# Fitting a minibinder to the helices of an ArsR family regulator

The surface this binder covers is mostly helical, a patch of leucines, valines and alanines with a few polar side chains among them. It belongs to a putative ArsR family transcriptional regulator from Alphaproteobacteria, possibly one domain of a larger protein. All structures and binding effects here come from computation, not measurement.

Target: MTAVPRPIVGDTPSPALNGAEAVAALAALGNPTRLHAFRLIVGAAGDGVNVGTLQAMLDTPASTLNHHLNTLVRAGLVRQHRHGREILNLVEAPRVAALAQFLQALTPAADHRFGNLPQD

Starting binder: SDDDVDLSGVPSDEAKIRILIRLMRRTLRAYRRAKRRGASPEELRRLRRRLFRLLDQAVAAWARAEEPVPDELILAIIIIYLIMAQEFGLN

The predicted pose of the binder on its target:
């Protein structure tokens, strides 16, 4: 009945971000163009999105976009995968989930349910 | 067509962002309530589209802001987006 450890992605014992990792990830999203790029990459899900498509959609210089993407990669929010002659940008879904969990753990002792009305 | 919220009378990008954050929080609560009561896929899609439209307006106001946007507002936008990403799936 006790669950046998099932390694999932890499080593499951590190699903949560520490504070420094969370600050770095939040800082990486703290620019409106970079957040927009991240949203486009999230929307592409498992298919990913190449740099040229992102550049066209964001209407931003290539050097600026490459800097933003590197920031997202260094924060562990995006990974880049070579596919033929193009680089695809993919969301690191486990890292994003871990960041969301970190933020939920910061909720005061009472829950943070702004979506729940007091009547219930 | 879901139109953007009319903020033309609001005097600053910071004030626009504060309003948009309030509206996003309200809409997210409405989405969660609707999901719990088993609302139709059409109602859930409408609320989701509204959330993303509000987010687009908030980010645009942030990008246009000539004065620094307070960090707590930037953080609120990021947190709301991360909740939305989890709620609507990264799959």
């Amino acid at each position: 009945m006790t669950a046998v450890p099932r390694p999932i992605v890499g080593d499951t014992p590190s699903p949560a971000l520490n504070g420094a990792e969370a600050v770095a990830a939040l800082a990486a999203l703290g620019n409106p163009t970079r957040l927009h790029a991240f949203r486009l990459i999230v929307g592409a899900a498992g298919d990913g999105v190449n740099v040229g498509t992102l550049q066209a959609m964001l209407d931003t210089p290539a050097s600026t976009l490459n800097h933003h993407l590197n920031t997202l990669v260094r924060a562990g929010l995006v990974r880049q995968h070579r596919h033929g002659r193009e680089i695809l940008n993919l969301v690191e879904a486990p890292r994003v989930a871990a960041l969301a969990q970190f933020l939920q753990a910061l909720t005061p002792a009472a829950d943070h349910r702004f979506g729940n009305l007091p009547q219930d | 067509s879901d139109d953007d919220v009319d903020l033309s009378g609001v005097p600053s990008d910071e004030a626009k962002i504060r309003i948009l954050i309030r509206l996003m929080r309200r809409t997210l609560r409405a989405y969660r309530r609707a999901k719990r009561r088993g609302a139709s896929p059409e109602e859930l899609r409408r609320l989701r589209r509204r959330l993303f439209r509000l987010l687009d307006q908030a980010v645009a106001a942030w990008a246009r802001a000539e004065e620094p946007v307070p960090d707590e507002l930037i953080l609120a936008i990021i947190i709301i987006y991360l909740i939305m990403a989890q709620e609507f799936g990264l799959n």

The 91-residue minibinder faces the target mainly with its second and third helices. Each design modifies the parent, meaning the best binder so far. Substitutions are always in the binder.

## 1. R33M, D56L and L82N

Binder D56 forms a salt bridge with target R39, L82 rests against target L99, and R33 has no lasting contact. Do R33M, D56L and L82N tend to improve or spoil binding?

Prediction: They spoil it badly.

No reliable bound structure emerges. Losing a charge pair and putting an amide against a hydrophobic surface could each be costly.

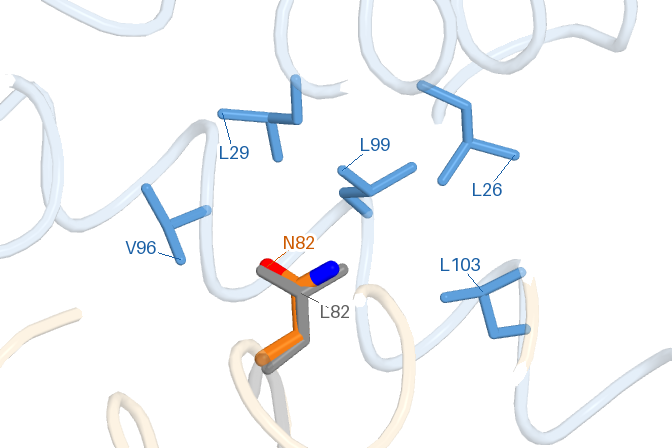
L82N, overlaid on the parent's pose near target L26, L29, V96, L99 and L103, with the old side chain gray, the new one orange and target residues blue. Each close-up shows one of several predicted models, with close polar atoms joined by dashes; some don't hold up in repeat predictions, and the text doesn't count them.

## 2. R29H and Y81H

Binder R29 touches target G115, while Y81 lies against target L35, F38 and R39. Do R29H and Y81H weaken or strengthen binding?

Prediction: They weaken it greatly.

The binder cannot be placed with confidence. Histidine is smaller and more polar than tyrosine and may cover this patch poorly, though R29H could contribute.

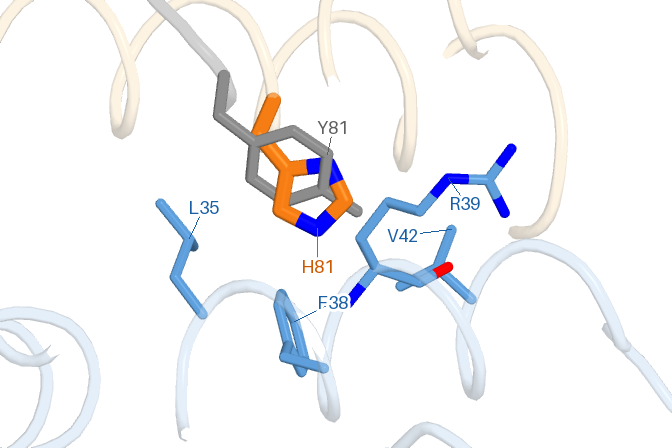
Y81H beside target L35, F38, R39 and V42.

## 3. L82M and L90F

Binder L82 contacts target L99, and L90, in the final loop, contacts target A93. Do L82M and L90F disrupt association?

Prediction: Yes, association suffers.

M82 reaches target V96, L99, A100 and L103, and F90 meets V42, A93 and V96. These broader contacts do not explain the decline.

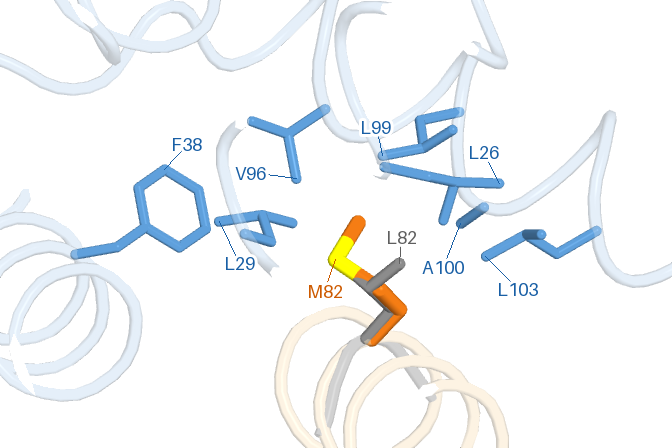
L82M among target L26, L29, F38, V96, L99, A100 and L103.

## 4. Y81R

Binder Y81 sits against target L35, F38 and R39. How should Y81R compare with the parent?

Prediction: Binding is likely to be severely impaired.

No dependable pose remains. Arginine would bring positive charge beside target R39 and remove a broad ring from hydrophobic neighbors. As with histidine, poorer packing is a plausible cause.

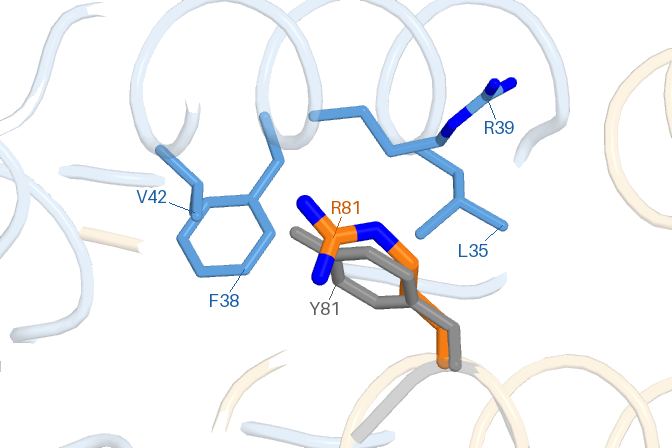
Y81R, overlaid on the parent's pose near target L35, F38, R39 and V42.

## 5. V59I, A63G and I80L

Binder V59 and A63 both touch target P32, while I80 has no consistent contact. Is the variant with V59I, A63G and I80L a worse binder?

Prediction: No, it is better, and becomes the parent.

I59 spans target P32, L35 and H36, G63 only grazes P32, and L80 stays uninvolved. Binder F52 now meets target R39, and W62 gains target L35. Isoleucine's extra carbon may fill a gap, but its effect is not isolated.

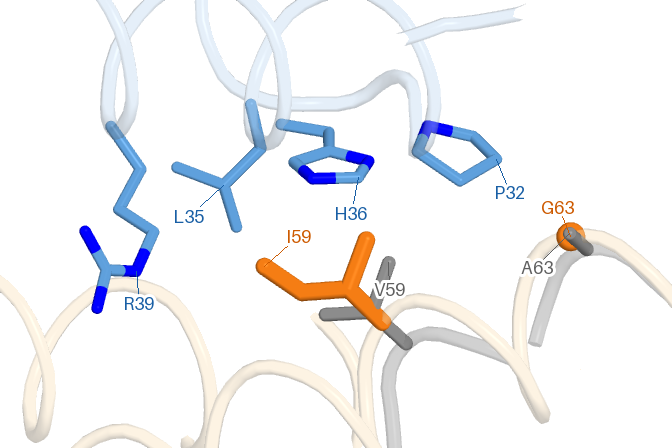
V59I and A63G beside target P32, L35, H36 and R39.

## 6. R29E and F52Y

Binder R29 brushes the target's tail, L117 to D120, and F52 leans on target R39. Should R29E with F52Y bind worse than the parent?

Prediction: No, about the same, so the parent stays.

E29 loses the tail, Y52 keeps R39, and binder L90 picks up target A93. Tolerance of a charge reversal suggests the tail contact matters little.

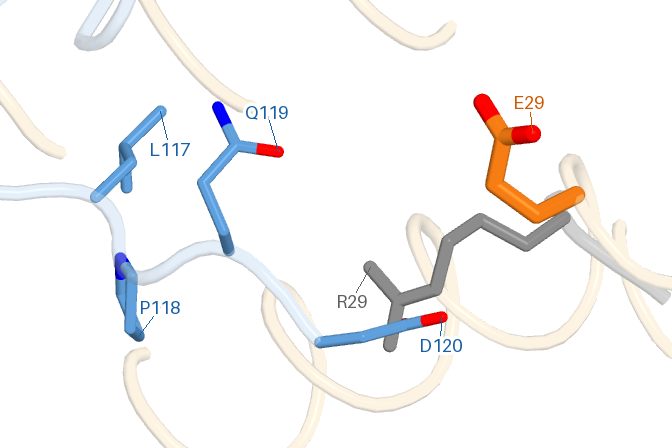
R29E near target L117, P118, Q119 and D120.

## 7. R29K, I59V and I78L

Binder R29 skims the target's tail, I59 covers target P32, L35 and H36, and I78 touches target L29. Do R29K, I59V and I78L improve or spoil binding?

Prediction: They spoil it considerably.

K29 grazes target Q119 and L78 spreads across L26, L29 and L35, but V59 retains only P32. The F52 and W62 contacts gained in design 5 disappear. Shortening residue 59 is a likely contributor, although I78L may also alter the fit.

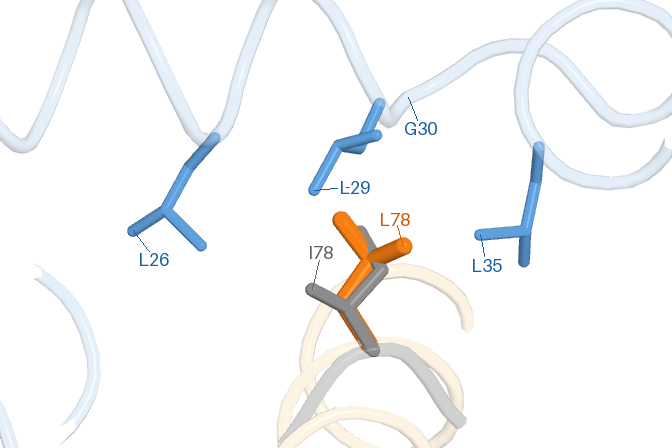
I78L beside target L26, L29, G30 and L35.

## 8. I21Y and I59L

Binder I21 has no regular target partner, while I59 meets target P32, L35 and H36. Do I21Y and I59L weaken or strengthen binding?

Prediction: They weaken it sharply.

L59 makes only glancing contact with P32 and L35, and binder W62 loses L35. Leucine matches isoleucine in size but branches farther out, so shape may matter here. Y21 stays off the target but could disturb the binder's fold.

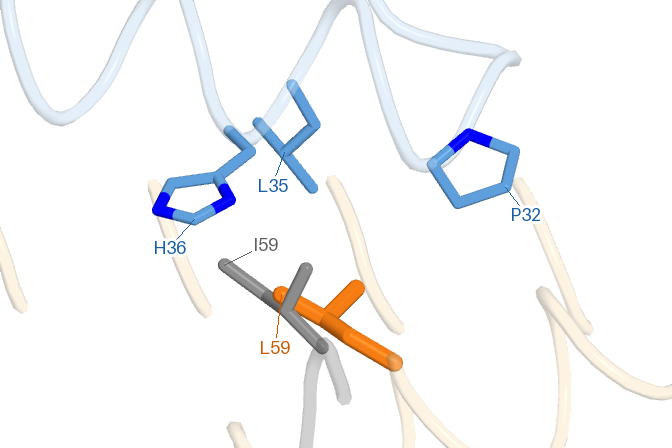
I59L beside target P32, L35 and H36.

## 9. D56S

Binder D56 pairs its negative charge with target R39. Does D56S disrupt association?

Prediction: Yes, severely.

The model finds no convincing bound arrangement. Serine is polar but short and uncharged, which suggests the salt bridge is an anchor. Its loss could also account for design 1.

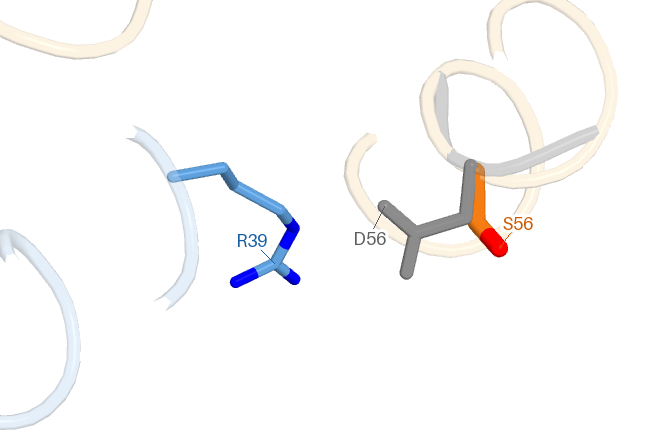
D56S, overlaid on the parent's pose near target R39.

## 10. L82F

Binder L82 nestles against target L99. What is expected of L82F relative to the parent?

Prediction: Likely comparable binding, and leucine is kept.

F82 touches target L29, F38, V96, L99, A100 and L103. This hydrophobic hollow apparently accepts a ring, but, as in design 3, wider contact brings no predicted gain.

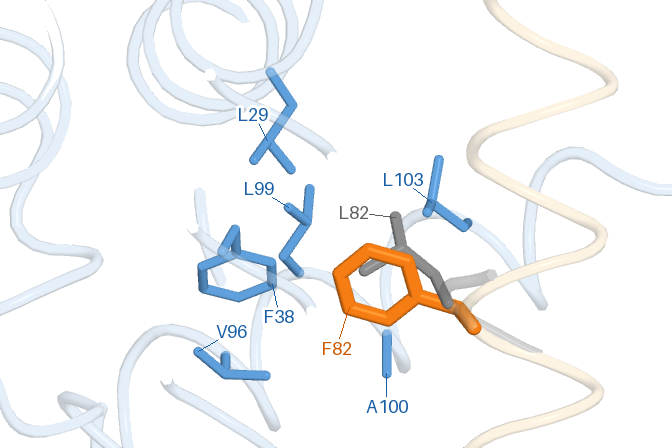
L82F among target L29, F38, V96, L99, A100 and L103.

## 11. F52Q

Binder F52 lies against target R39. Is the F52Q variant worse at binding?

Prediction: No, it is roughly equivalent, and the parent stays.

Q52 scarcely reaches R39. Binder Q86 gains target A97, while W62 loses target L35. An aromatic ring seems dispensable at position 52.

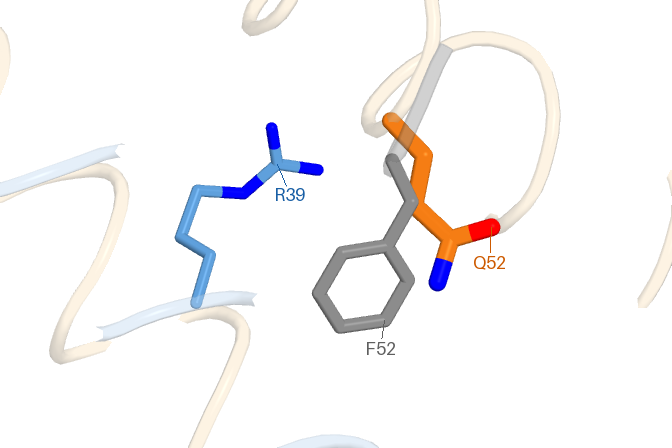
F52Q beside target R39.

## 12. F52L and I83Q

Binder F52 contacts target R39, and I83 has no persistent partner on the target. Should F52L with I83Q bind worse than the parent?

Prediction: No, it should bind better, and both are carried forward.

L52 still rests on R39, Q83 makes no lasting contact, and binder L90 gains target A93. Leucine may suit the arginine's hydrocarbon stem, but the contacts do not reveal which substitution helps.

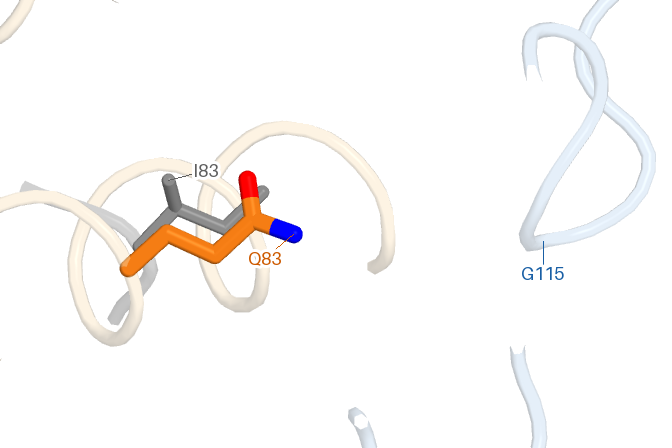
I83Q near target G115.

## 13. N91V

The binder's last residue, N91, lightly touches target V42 and A45. Does N91V improve or spoil binding?

Prediction: It improves it, giving a new parent.

The pose shifts, and binder V91 settles against target A93 and V96. Binder L90 moves from target A93 to V42, and Q86 forms a hydrogen bond with target Q104. Valine probably suits this nonpolar patch better than an amide does.

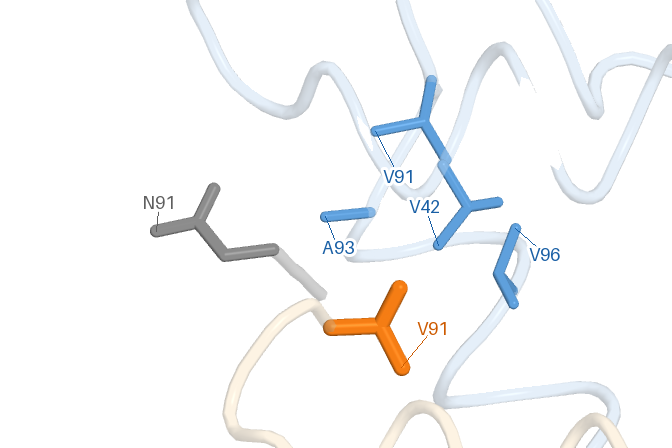
N91V, with the old binder overlaid on the new pose near target V42, V91, A93 and V96.

## 14. G63D, L90I and V91L

Binder G63 grazes target P32, L90 touches target V42, and V91 meets target A93 and V96. Do G63D, L90I and V91L weaken or strengthen binding?

Prediction: Neither; it holds steady, and none is kept.

D63 lies against P32, I90 retains V42, and L91 keeps only V96. The binder's end seems to tolerate different branched hydrophobic residues.

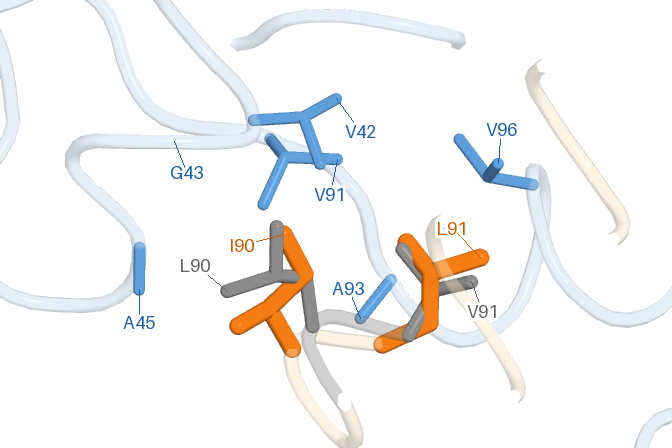
V91L and L90I near target V42, G43, A45, V91, A93 and V96.

## 15. D2E, V5F and L52R

Binder D2 and V5 have no stable target contacts, while L52 rests on target R39. Do D2E, V5F and L52R disrupt association?

Prediction: Yes, association weakens.

E2 and F5 remain uninvolved, and R52 only brushes R39. Binder I59 loses target H36, Y81 trades target V42 for L35, and Q86 loses its hydrogen bond. Repulsion between the arginines is a plausible, unisolated cause.

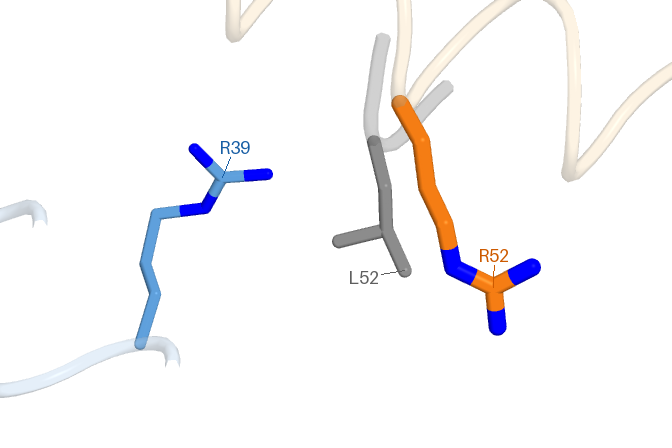
L52R beside target R39.

## 16. L52E and W62Y

Binder L52 contacts target R39, and W62 covers target G30, N31, P32 and L35. How should L52E with W62Y compare with the parent?

Prediction: Binding is likely impaired.

Despite its opposite charge, E52 hardly touches R39. Y62 hydrogen-bonds to the backbone of G30 and N31 and contacts N31, P32 and L35, but binder I59 loses P32. The new bonds may not repay the loss of tryptophan's larger surface or leucine's packing.

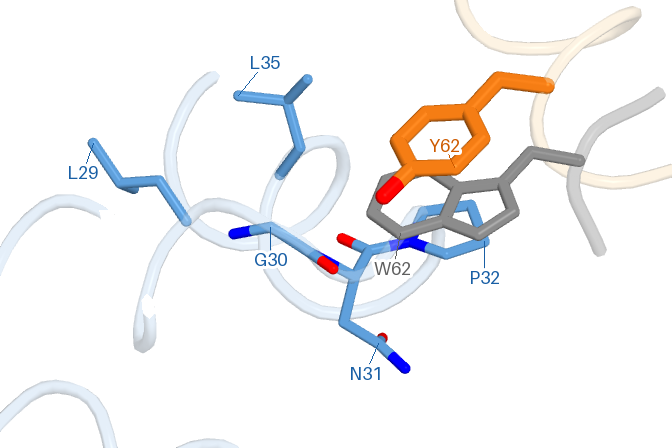
W62Y beside target L29, G30, N31, P32 and L35.

## 17. L54M

Binder L54 makes no sustained contact with the target. Is the L54M variant a worse binder?

Prediction: No, it is about equal, and the parent stays.

M54 also stays clear, as might be expected of a mild change away from the interface. Binder Y81 gains a hydrogen bond to the backbone of target R39, without evident benefit.

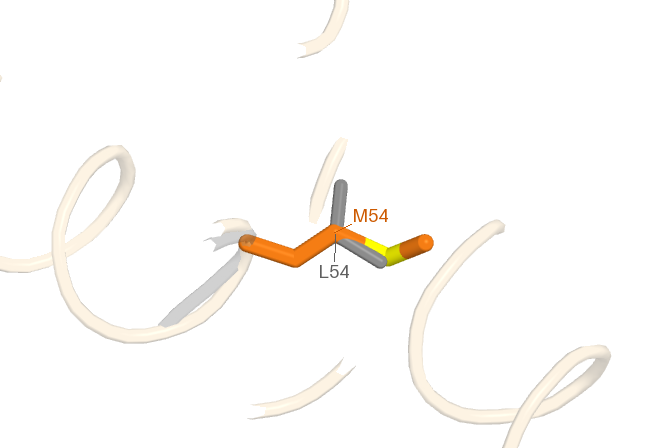
L54M, with no target residue close enough to draw.

## What this target wants

The best binder is design 13, which carries F52L, V59I, A63G, I80L, I83Q and N91V. Its interface is modelled with confidence, and it is predicted to bind far better than the start.

Final binder: SDDDVDLSGVPSDEAKIRILIRLMRRTLRAYRRAKRRGASPEELRRLRRRLLRLLDQAIAAWGRAEEPVPDELILAIIILYLQMAQEFGLV

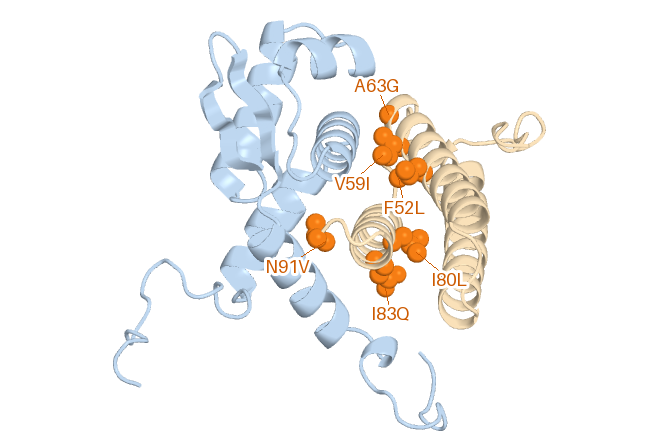
The final complex, with the target pale blue, the binder pale orange and side chains that differ from the start as orange spheres.

The predictions favor surrounding target R39 with binder aspartate at 56, tyrosine at 81 and leucines at 52 and 55. Around target P32 and L35, they favor isoleucine at 59 and tryptophan at 62, though neither was varied alone.

Binder L75, I78 and L82 cover target L26, L29 and L99, with phenylalanine also acceptable at 82. Binder Q86 offers a hydrogen bond to target Q104. Branched hydrophobic residues at 90 and 91 suit target V42, A93 and V96.

The clearest things to avoid are removing the charge at 56 and putting arginine at 81. Designs with histidine at 81, valine or leucine at 59, a charge at 52, or asparagine or methionine at 82 also fare poorly, although other substitutions accompanied each. Touching more of the target does not by itself improve predicted binding.